The nanobody in this run covered a largely hydrophobic surface of a FeoA family protein from Eubacteriales, formed by the target's N-terminal segment and a nearby strand and loop, with charged side chains along its edge.

The target sequence was: MLILKTLTDIPVKNTATVEDLLFNGNLRERMLALGVTRGASIKVVRKGPKGNLTIYNIRGTKIALRSEESNLIIVSDN

The starting nanobody was: QVQLVESGGGSVQAGGSLRLSCAASGSVSSVLIWGWFRQAPGKEREGVAALIKRSGRAYYANSVKGRFTVSLDNAKNTVYLQMNSLKPEDTALYYCAAVSPKSNPRTINEPADYWGQGTQVTVSA

In silico complex, binder last:
Amino acid sequence: MLILKTLTDIPVKNTATVEDLLFNGNLRERMLALGVTRGASIKVVRKGPKGNLTIYNIRGTKIALRSEESNLIIVSDN
Amino acid sequence: QVQLVESGGGSVQAGGSLRLSCAASGSVSSVLIWGWFRQAPGKEREGVAALIKRSGRAYYANSVKGRFTVSLDNAKNTVYLQMNSLKPEDTALYYCAAVSPKSNPRTINEPADYWGQGTQVTVSA
């Protein structure tokens, strides 16, 4: 059975590996520059104070993403 | 809106090949992921293959890896599923599916936004 997951689907405290990015344009370039690249490991650290953002750790750097952004990151959870 | 029409299904003997086609029309430029799913009688619908439009990267269920190939002809807006070395276990109704950037988040139970009506594939021993 084939299941494609997004970063949004990964629970807090869990880690995922980036498989692909669905972003276009300048947002894609910003994500790549932040190290969100195929094969990168991302840890889901916590929800933000208001719940509209989720904090991720990638390569030692914390980044905040909304679900609209994390929905565009295809991942594997193992 | 995206409309999907599958064709190419039929009956073949085990070991045979079929190529399914999925003609897409409407707002096809918005599609992010093309998918093929199948449903056998008495079973849940399962994902078979996916093609990421931007990267061209393809993903396959373990049961079909090495036998099935998904591809896209951008000029014709047509997605194909080449099925080789068919087995009786591949007998199912095959659906083309598309994911586009809608305002709503995806859930684990909503794998695609648009679906075709399906095309039957029957593989006899």

Residues are numbered sequentially along each chain, not by an antibody scheme. All structures and effects described here came from computation, with no experimental measurement. Each step added mutations to the parent sequence, the best design up to that point.

Step 1 was I33Y+R54Q+R57D+P105N. I33 packed against target L4 and L22, while P105 grazed target N71. R54 hydrogen-bonded to target N24 and the F23 backbone, lying against R28, and R57 formed a salt bridge with target D20 beside R38. The predicted effect was strongly negative, and no reliable binding mode emerged. An aspartate at 57 would plausibly repel target D20.

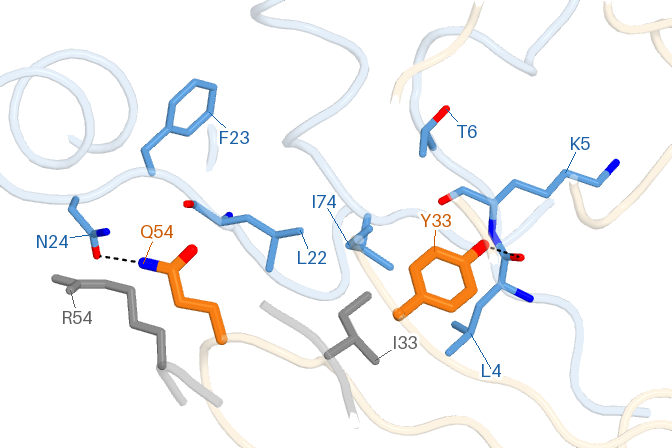
I33Y and R54Q near target L4, L22, F23 and N24, with old side chains gray, new ones orange and target residues blue. Only one of the repeated predictions is pictured each time, with dashes for its possible hydrogen bonds; the text goes by what most predictions agree on, which may be fewer bonds.

Step 2 introduced L32Y+I52V+R106T. L32 rested on target L22 and I52 on target D20, while R106 had no stable partner. The predicted effect was negative. Y32 reached target L22 and L72, V52 only brushed D20 and L22, and T106 skimmed N71. These contacts did not reveal the cause.

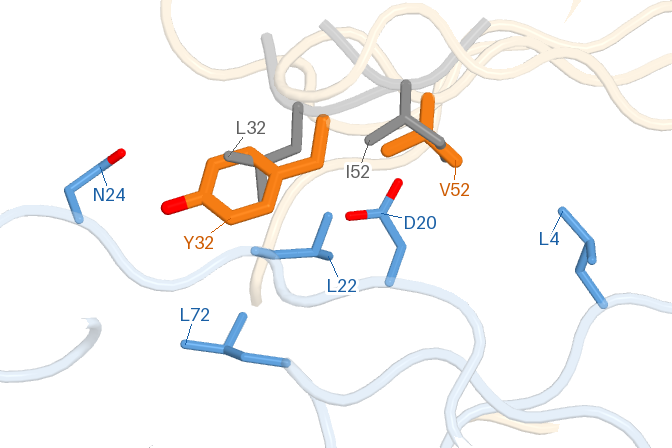
L32Y and I52V with target D20, L22 and L72.

In step 3, L32F+R54M+Y59H changed L32 on target L22, R54 at target F23, N24 and R28, and Y59 on target L2 and L4. This had a negative predicted effect. F32 kept L22, M54 lay against N24 and R28 without hydrogen bonds, and H59 bonded to D20 but left L2. Binder I33 and A50 also lost target L4, so poorer coverage of the N-terminal leucines may have contributed.

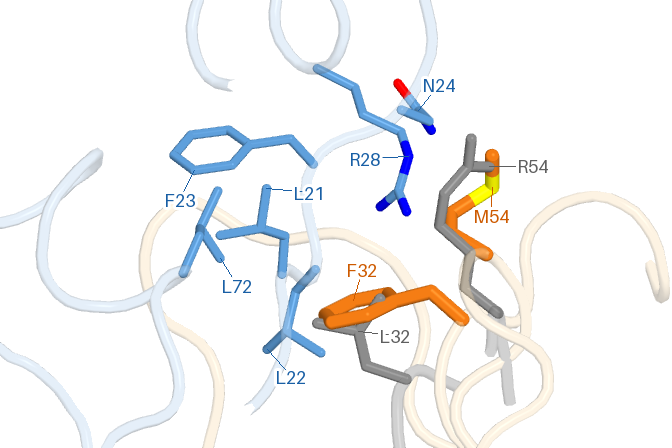
R54M and L32F with target L22, F23, N24 and R28.

Step 4 was R54A+K102P+P105L. R54 had its hydrogen bonds to target F23 and N24 but sat near the like charge of R28. K102 made no lasting contact, and P105 hardly met target N71. The predicted effect was positive, and this became the parent sequence.

A54 packed on target L22 and L105 on target T6, while P102 stayed free. Binder I52 gained L22, and Y59 gained target E19 and a hydrogen bond to D20, although I33 and A50 loosened from L4. A small, uncharged residue at 54 may have let CDR2 settle against the strand, though its share could not be separated from the other mutations.

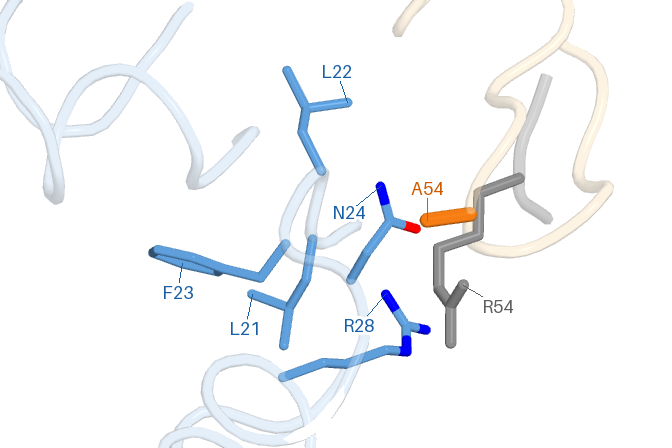
R54A with target L22, F23, N24 and R28.

Step 5 tested A50I+Y59F+I108F. A50 lightly touched target L2 and L4, and I108 packed on L4. Y59 now lay across target L2, L4, E19 and D20, hydrogen-bonding to D20, R38 and the E19 backbone. The predicted effect was strongly negative. I50 packed on both leucines, but F59 kept only L4 and F108 scarcely reached it. Binder G47 lost its backbone hydrogen bond to target L2. New salt bridges elsewhere apparently could not replace that bond and those of the tyrosine.

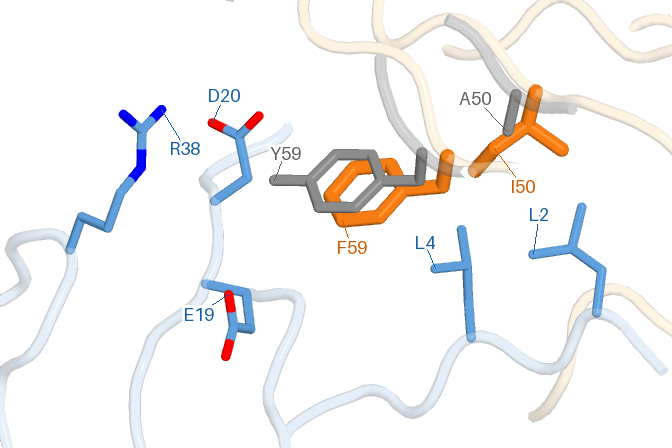
Y59F and A50I with target L2, L4, E19, D20 and R38.

Step 6 combined I33S+R57Y+Y59F+R106I. I33 packed on target L22, R57 and Y59 both engaged target D20 and R38, and R106 skimmed target L4 through T6 and D9. A large negative effect was predicted, with no dependable model of the complex. Removing both the charge and the hydroxyl that served D20 was a likely cause.

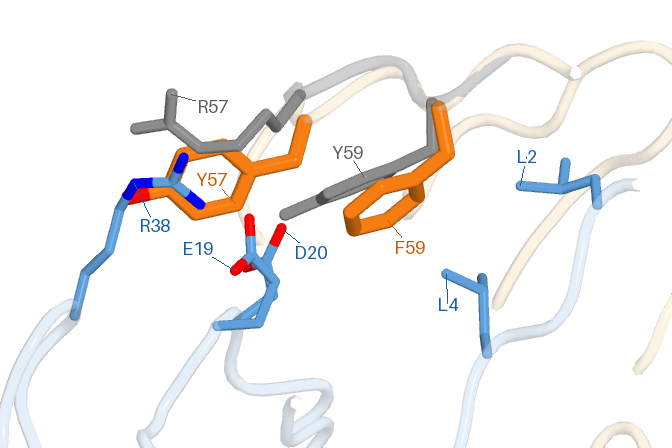
Y59F and R57Y laid onto the parent's pose, near target E19, D20 and R38.

Step 7 made I33L+I52N+A54W at positions that all packed on target L22, with I52 also touching D20. The predicted effect was markedly negative. N52 kept L22 and hydrogen-bonded to target D20 and the L21 backbone, but L33 nearly lost L22 and W54 moved to N24. Binder Y59 lost its bond to target R38. Close nonpolar packing around L22 seemed worth more than the added polar contacts.

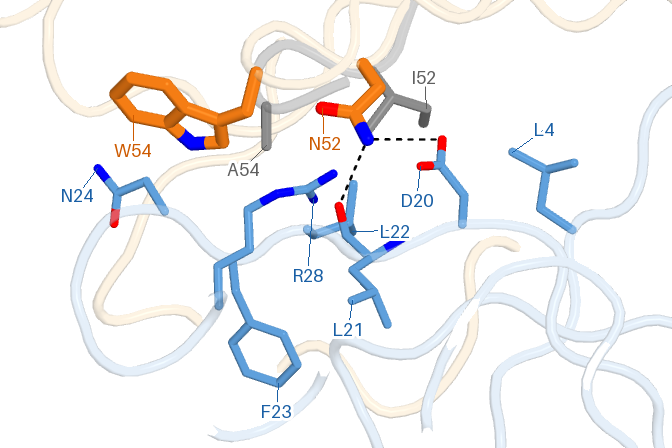
I52N and A54W with target D20, L21, L22 and N24.

In step 8, S55Q+T107V+N109V replaced a serine hydrogen-bonded to target D20 and residues packed on target I3 and M1, respectively. The predicted effect was again strongly negative. Q55 bonded to target R28 instead, V107 met L22 and V109 met L4, while binder A61 lost target M1. The shifted partners suggested that CDR3 had been displaced, and glutamine was perhaps too long to serve D20.

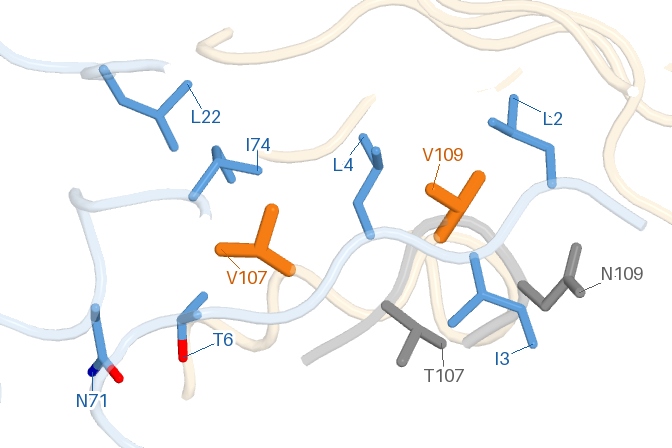
T107V and N109V with target I3, L4 and L22.

Step 9 was L32I+I33Y+R57K+L105F. L32 grazed target L22, N24 and L72, I33 packed on L22, R57 paired with target D20, and L105 lay on target T6. The predicted effect was very negative, and the binder could not be placed with confidence. Lysine preserved the charge at 57, so arginine's shape may have mattered, or the new aromatic rings may have crowded the interface.

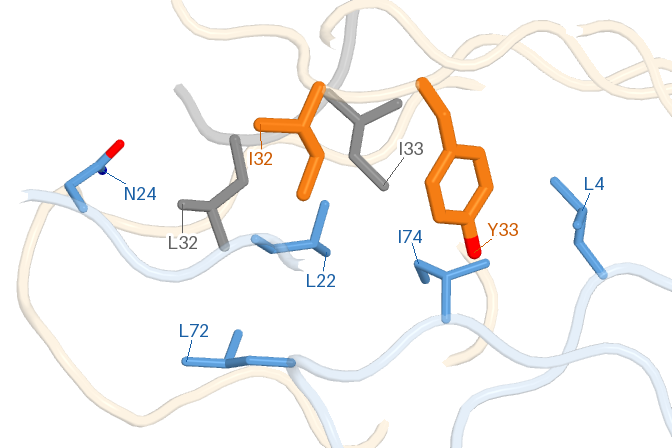
I33Y and L32I with target L4, L22 and L72.

Step 10 introduced I33M+A54Q+Y59I. I33 and A54 packed on target L22, and Y59 linked target L2 and L4 to E19, D20 and R38. The mutations had a large negative predicted effect. M33 reached both L4 and L22, Q54 turned to target R28, and I59 retained only L2. Isoleucine offers neither a flat ring nor a hydroxyl, which probably explained much of the loss.

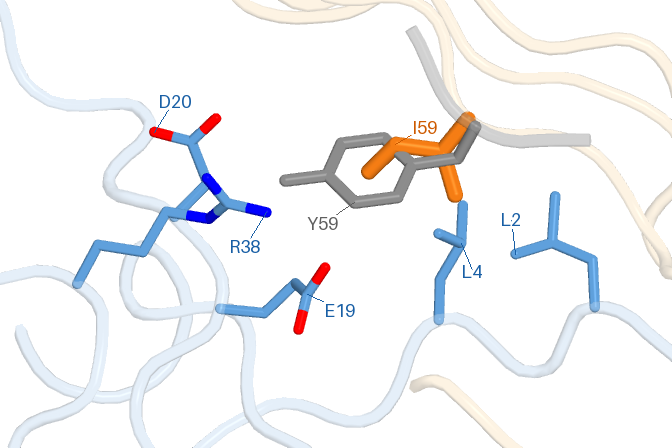
Y59I with target L2, L4, E19, D20 and R38.

Step 11 tried I52V+T107N+N109E. I52 packed on target D20 and L22, T107 on target I3 and N109 on target M1. The predicted effect was about neutral, and the parent sequence was kept. V52 held the same partners, while N107 and E109 had no persistent ones. Valine evidently could serve at 52 here, and the lost CDR3 contacts seemed dispensable.

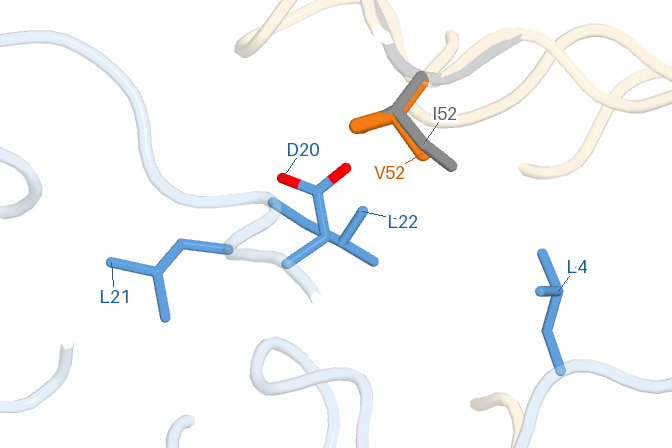
I52V with target D20 and L22.

Step 12 was R57D+Y59S+T107V+N109I. R57 and Y59 held target D20 and R38, while T107 and N109 touched target I3 and M1. The predicted effect was strongly negative, and no credible pose was found. Serine was probably too short to place its hydroxyl where tyrosine did, and aspartate would set a negative charge beside D20.

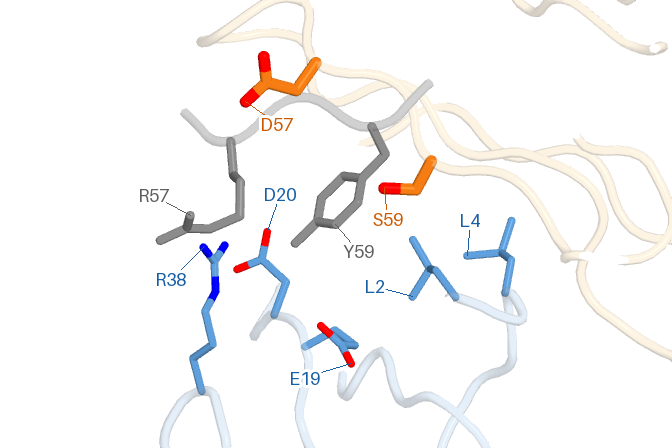
Y59S and R57D with target E19, D20 and R38.

In step 13, R57E+Y59L+L105Y altered the same pair at target D20 and R38, along with the leucine on target T6. A large negative effect was predicted, and the binder's placement was uncertain. Although glutamate might have paired with target R38, a positive partner for D20 appeared more important, and L59 could offer no side-chain hydrogen bond.

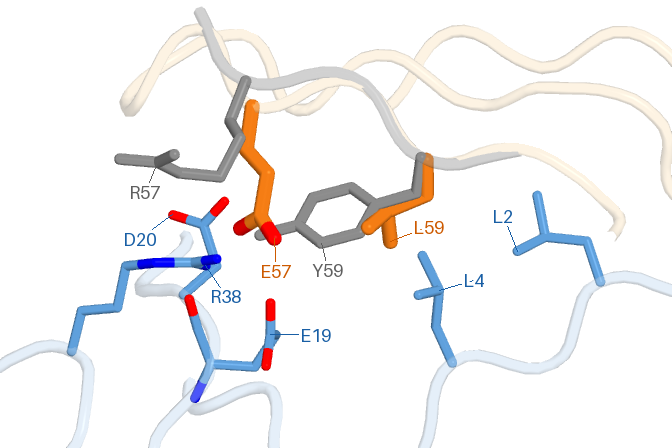
Y59L and R57E laid onto the parent's pose, near target L4, D20 and R38.

Step 14 combined S55L+Y59T+I108V+N109Y. S55 and Y59 both hydrogen-bonded to target D20, I108 packed on target L4 and N109 on target M1. The predicted effect was sharply negative, again without a trustworthy complex. Leucine has no hydroxyl and threonine has little reach, so D20 probably lost both hydrogen bonds.

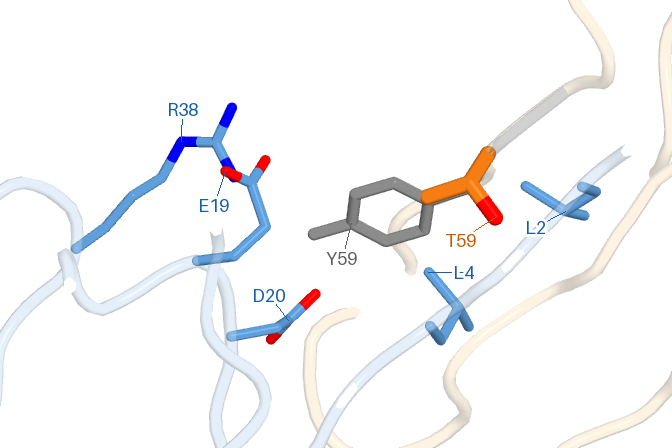
Y59T laid onto the parent's pose, near target L2, L4, D20 and R38.

Step 15 made P101D+R106T+T107N+I108L, all in CDR3. P101 had no regular contact, R106 brushed target L4, K5, T6 and D9, T107 packed on target I3, and I108 on L4. The predicted effect was strongly positive, and the variant became the new parent sequence.

T106 packed on target K5 and L108 took over I3, while D101 and N107 made no stable contact. Binder P102 now lay on target L22 and N71, and I33 regained L4. The loop appeared to have reseated, extending the nonpolar contact while CDR2 kept its hold on D20. The gain belonged to the combination, since R106T and T107N had each appeared earlier in variants that brought no improvement.

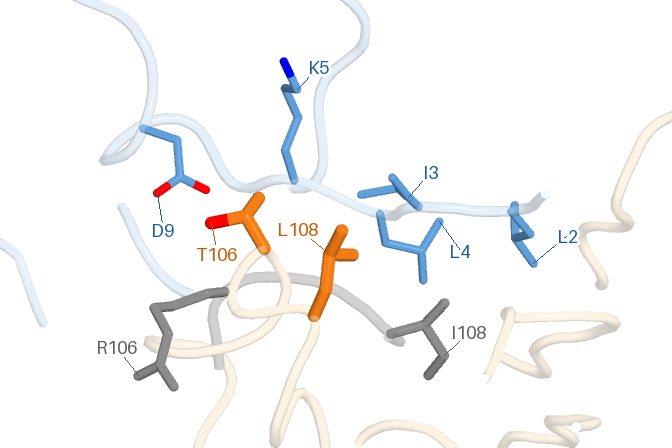
R106T and I108L with target I3, L4, K5 and D9.

Step 16 tested S100A+S103K+L105V. S100 had no fixed partner, S103 grazed target N71, and L105 now packed on target L4. The predicted effect was strongly negative. A100 and K103 added no contacts, and V105 shifted to target T6 and L22. Binder L32, I33 and Y59 lost target L22, L4 and L2, respectively, suggesting that changes in CDR3 had disturbed packing across the interface.

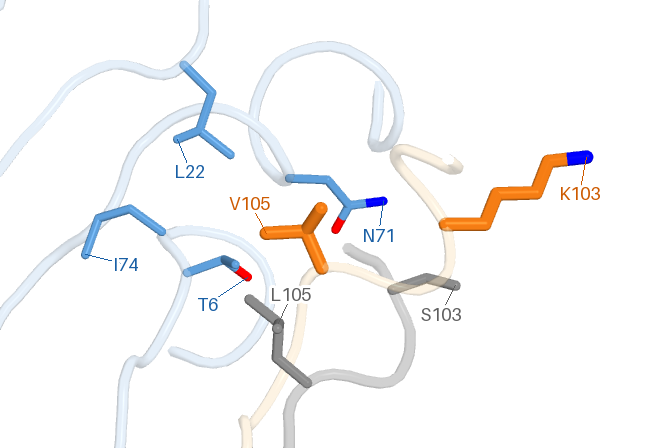
L105V and S103K with target T6, L22 and N71, the old binder laid onto the new pose.

Step 17 was L32K+N109E+P111A. Of the old residues, only L32 had a consistent contact, with target L22. The mutations carried a large negative predicted effect. K32 moved to target L72, while E109 and A111 stayed unengaged. Binder T106 gained a backbone hydrogen bond to target L4, but I33 lost L4 and Y59 lost its packing on L2 and D20. A charged side chain probably suited the leucine patch poorly.

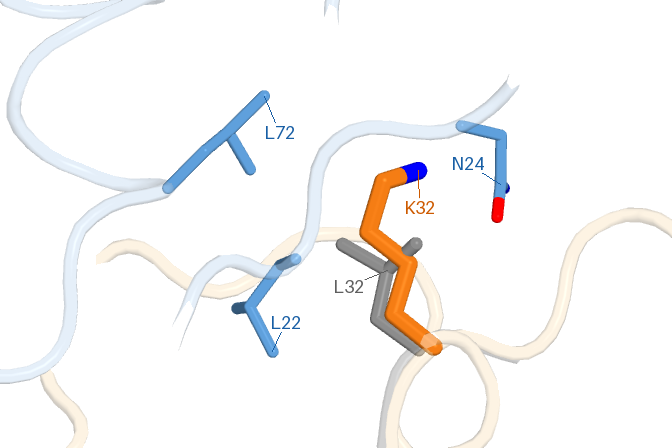
L32K with target L22, N24 and L72.

In step 18, I33Y+P102L+T106W replaced residues packed on target L4 and L22, on L22 and N71, and on K5, respectively. The predicted effect was heavily negative. Y33 only skimmed L22, neither L102 nor W106 found a lasting partner, and binder L105 lost target L4. The larger side chains apparently did not fit, and losing proline may have relaxed the loop's shape.

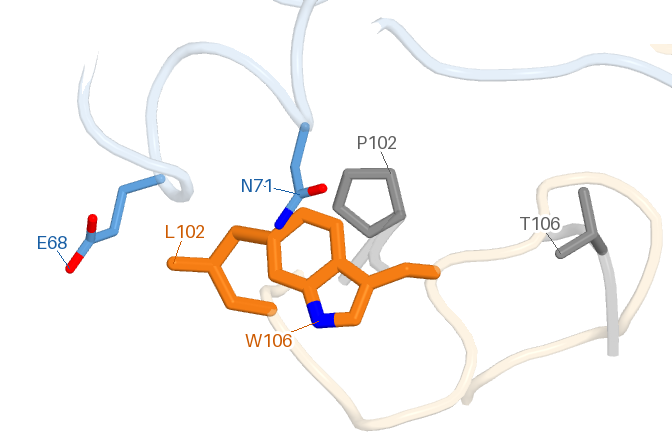
P102L and T106W with target E68 and N71, the old binder laid onto the new pose.

Step 19 introduced I52R+S55D+S103N+L105F. I52 packed on target D20 and L22, S55 hydrogen-bonded to D20, S103 brushed target N71, and L105 lay on target L4. The predicted effect was strongly negative, with no well-defined pose. Aspartate at 55 would likely repel D20, and arginine at 52 would push a long, charged side chain against L22.

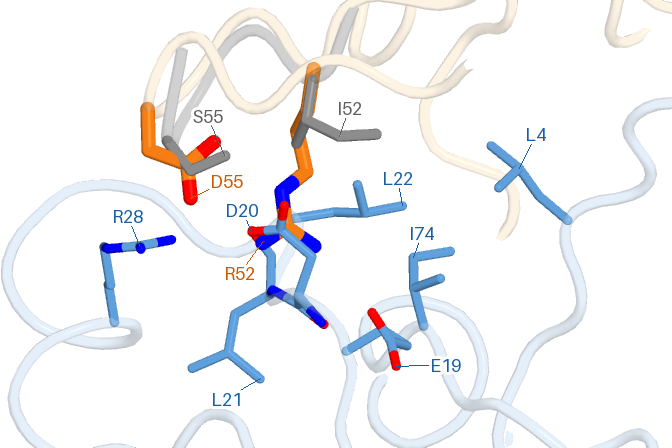
I52R and S55D laid onto the parent's pose, near target D20, L22 and R28.

The best design was the one from step 15, carrying R54A+P101D+K102P+P105L+R106T+T107N+I108L. Its predicted interface was confident and ranked far above the starting one.

Its sequence was: QVQLVESGGGSVQAGGSLRLSCAASGSVSSVLIWGWFRQAPGKEREGVAALIKASGRAYYANSVKGRFTVSLDNAKNTVYLQMNSLKPEDTALYYCAAVSDPSNLTNLNEPADYWGQGTQVTVSA

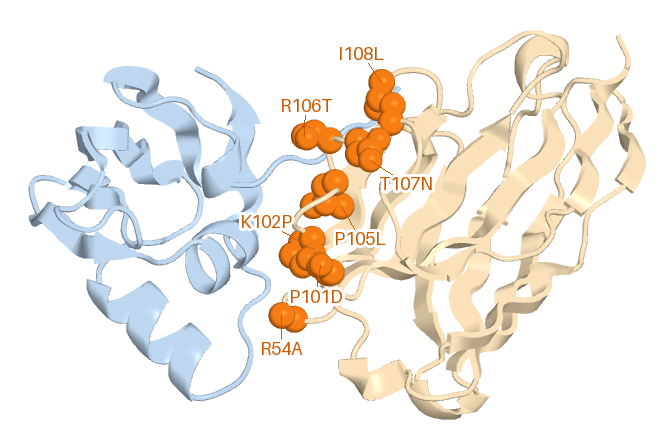
The final complex, with the target pale blue, the binder pale orange and side chains that differ from the start as orange spheres.

The predictions favored a binder that surrounded target D20 with complementary groups: a short hydroxyl side chain at 55, arginine at 57 and tyrosine at 59. The tyrosine also covered target L2 and L4 and hydrogen-bonded to R38 and the E19 backbone. Every variant that replaced one of these binder residues fared worse, although always alongside other mutations.

Around target L4 and L22, the models preferred compact nonpolar side chains: leucine at 32, isoleucine at 33, isoleucine or possibly valine at 52, and alanine at 54. In CDR3 they favored P102 against target L22 and N71, with L105, T106 and L108 along target I3 to K5. Framework G47 and A61 held the target's N-terminus through a backbone hydrogen bond and packing.

The predictions argued against acidic residues facing target D20, charges or added aromatic bulk on the leucine patch, and long side chains at 54. New contacts were generally not expected to help binding when they came at the cost of the D20 network or the packing on L2, L4 and L22.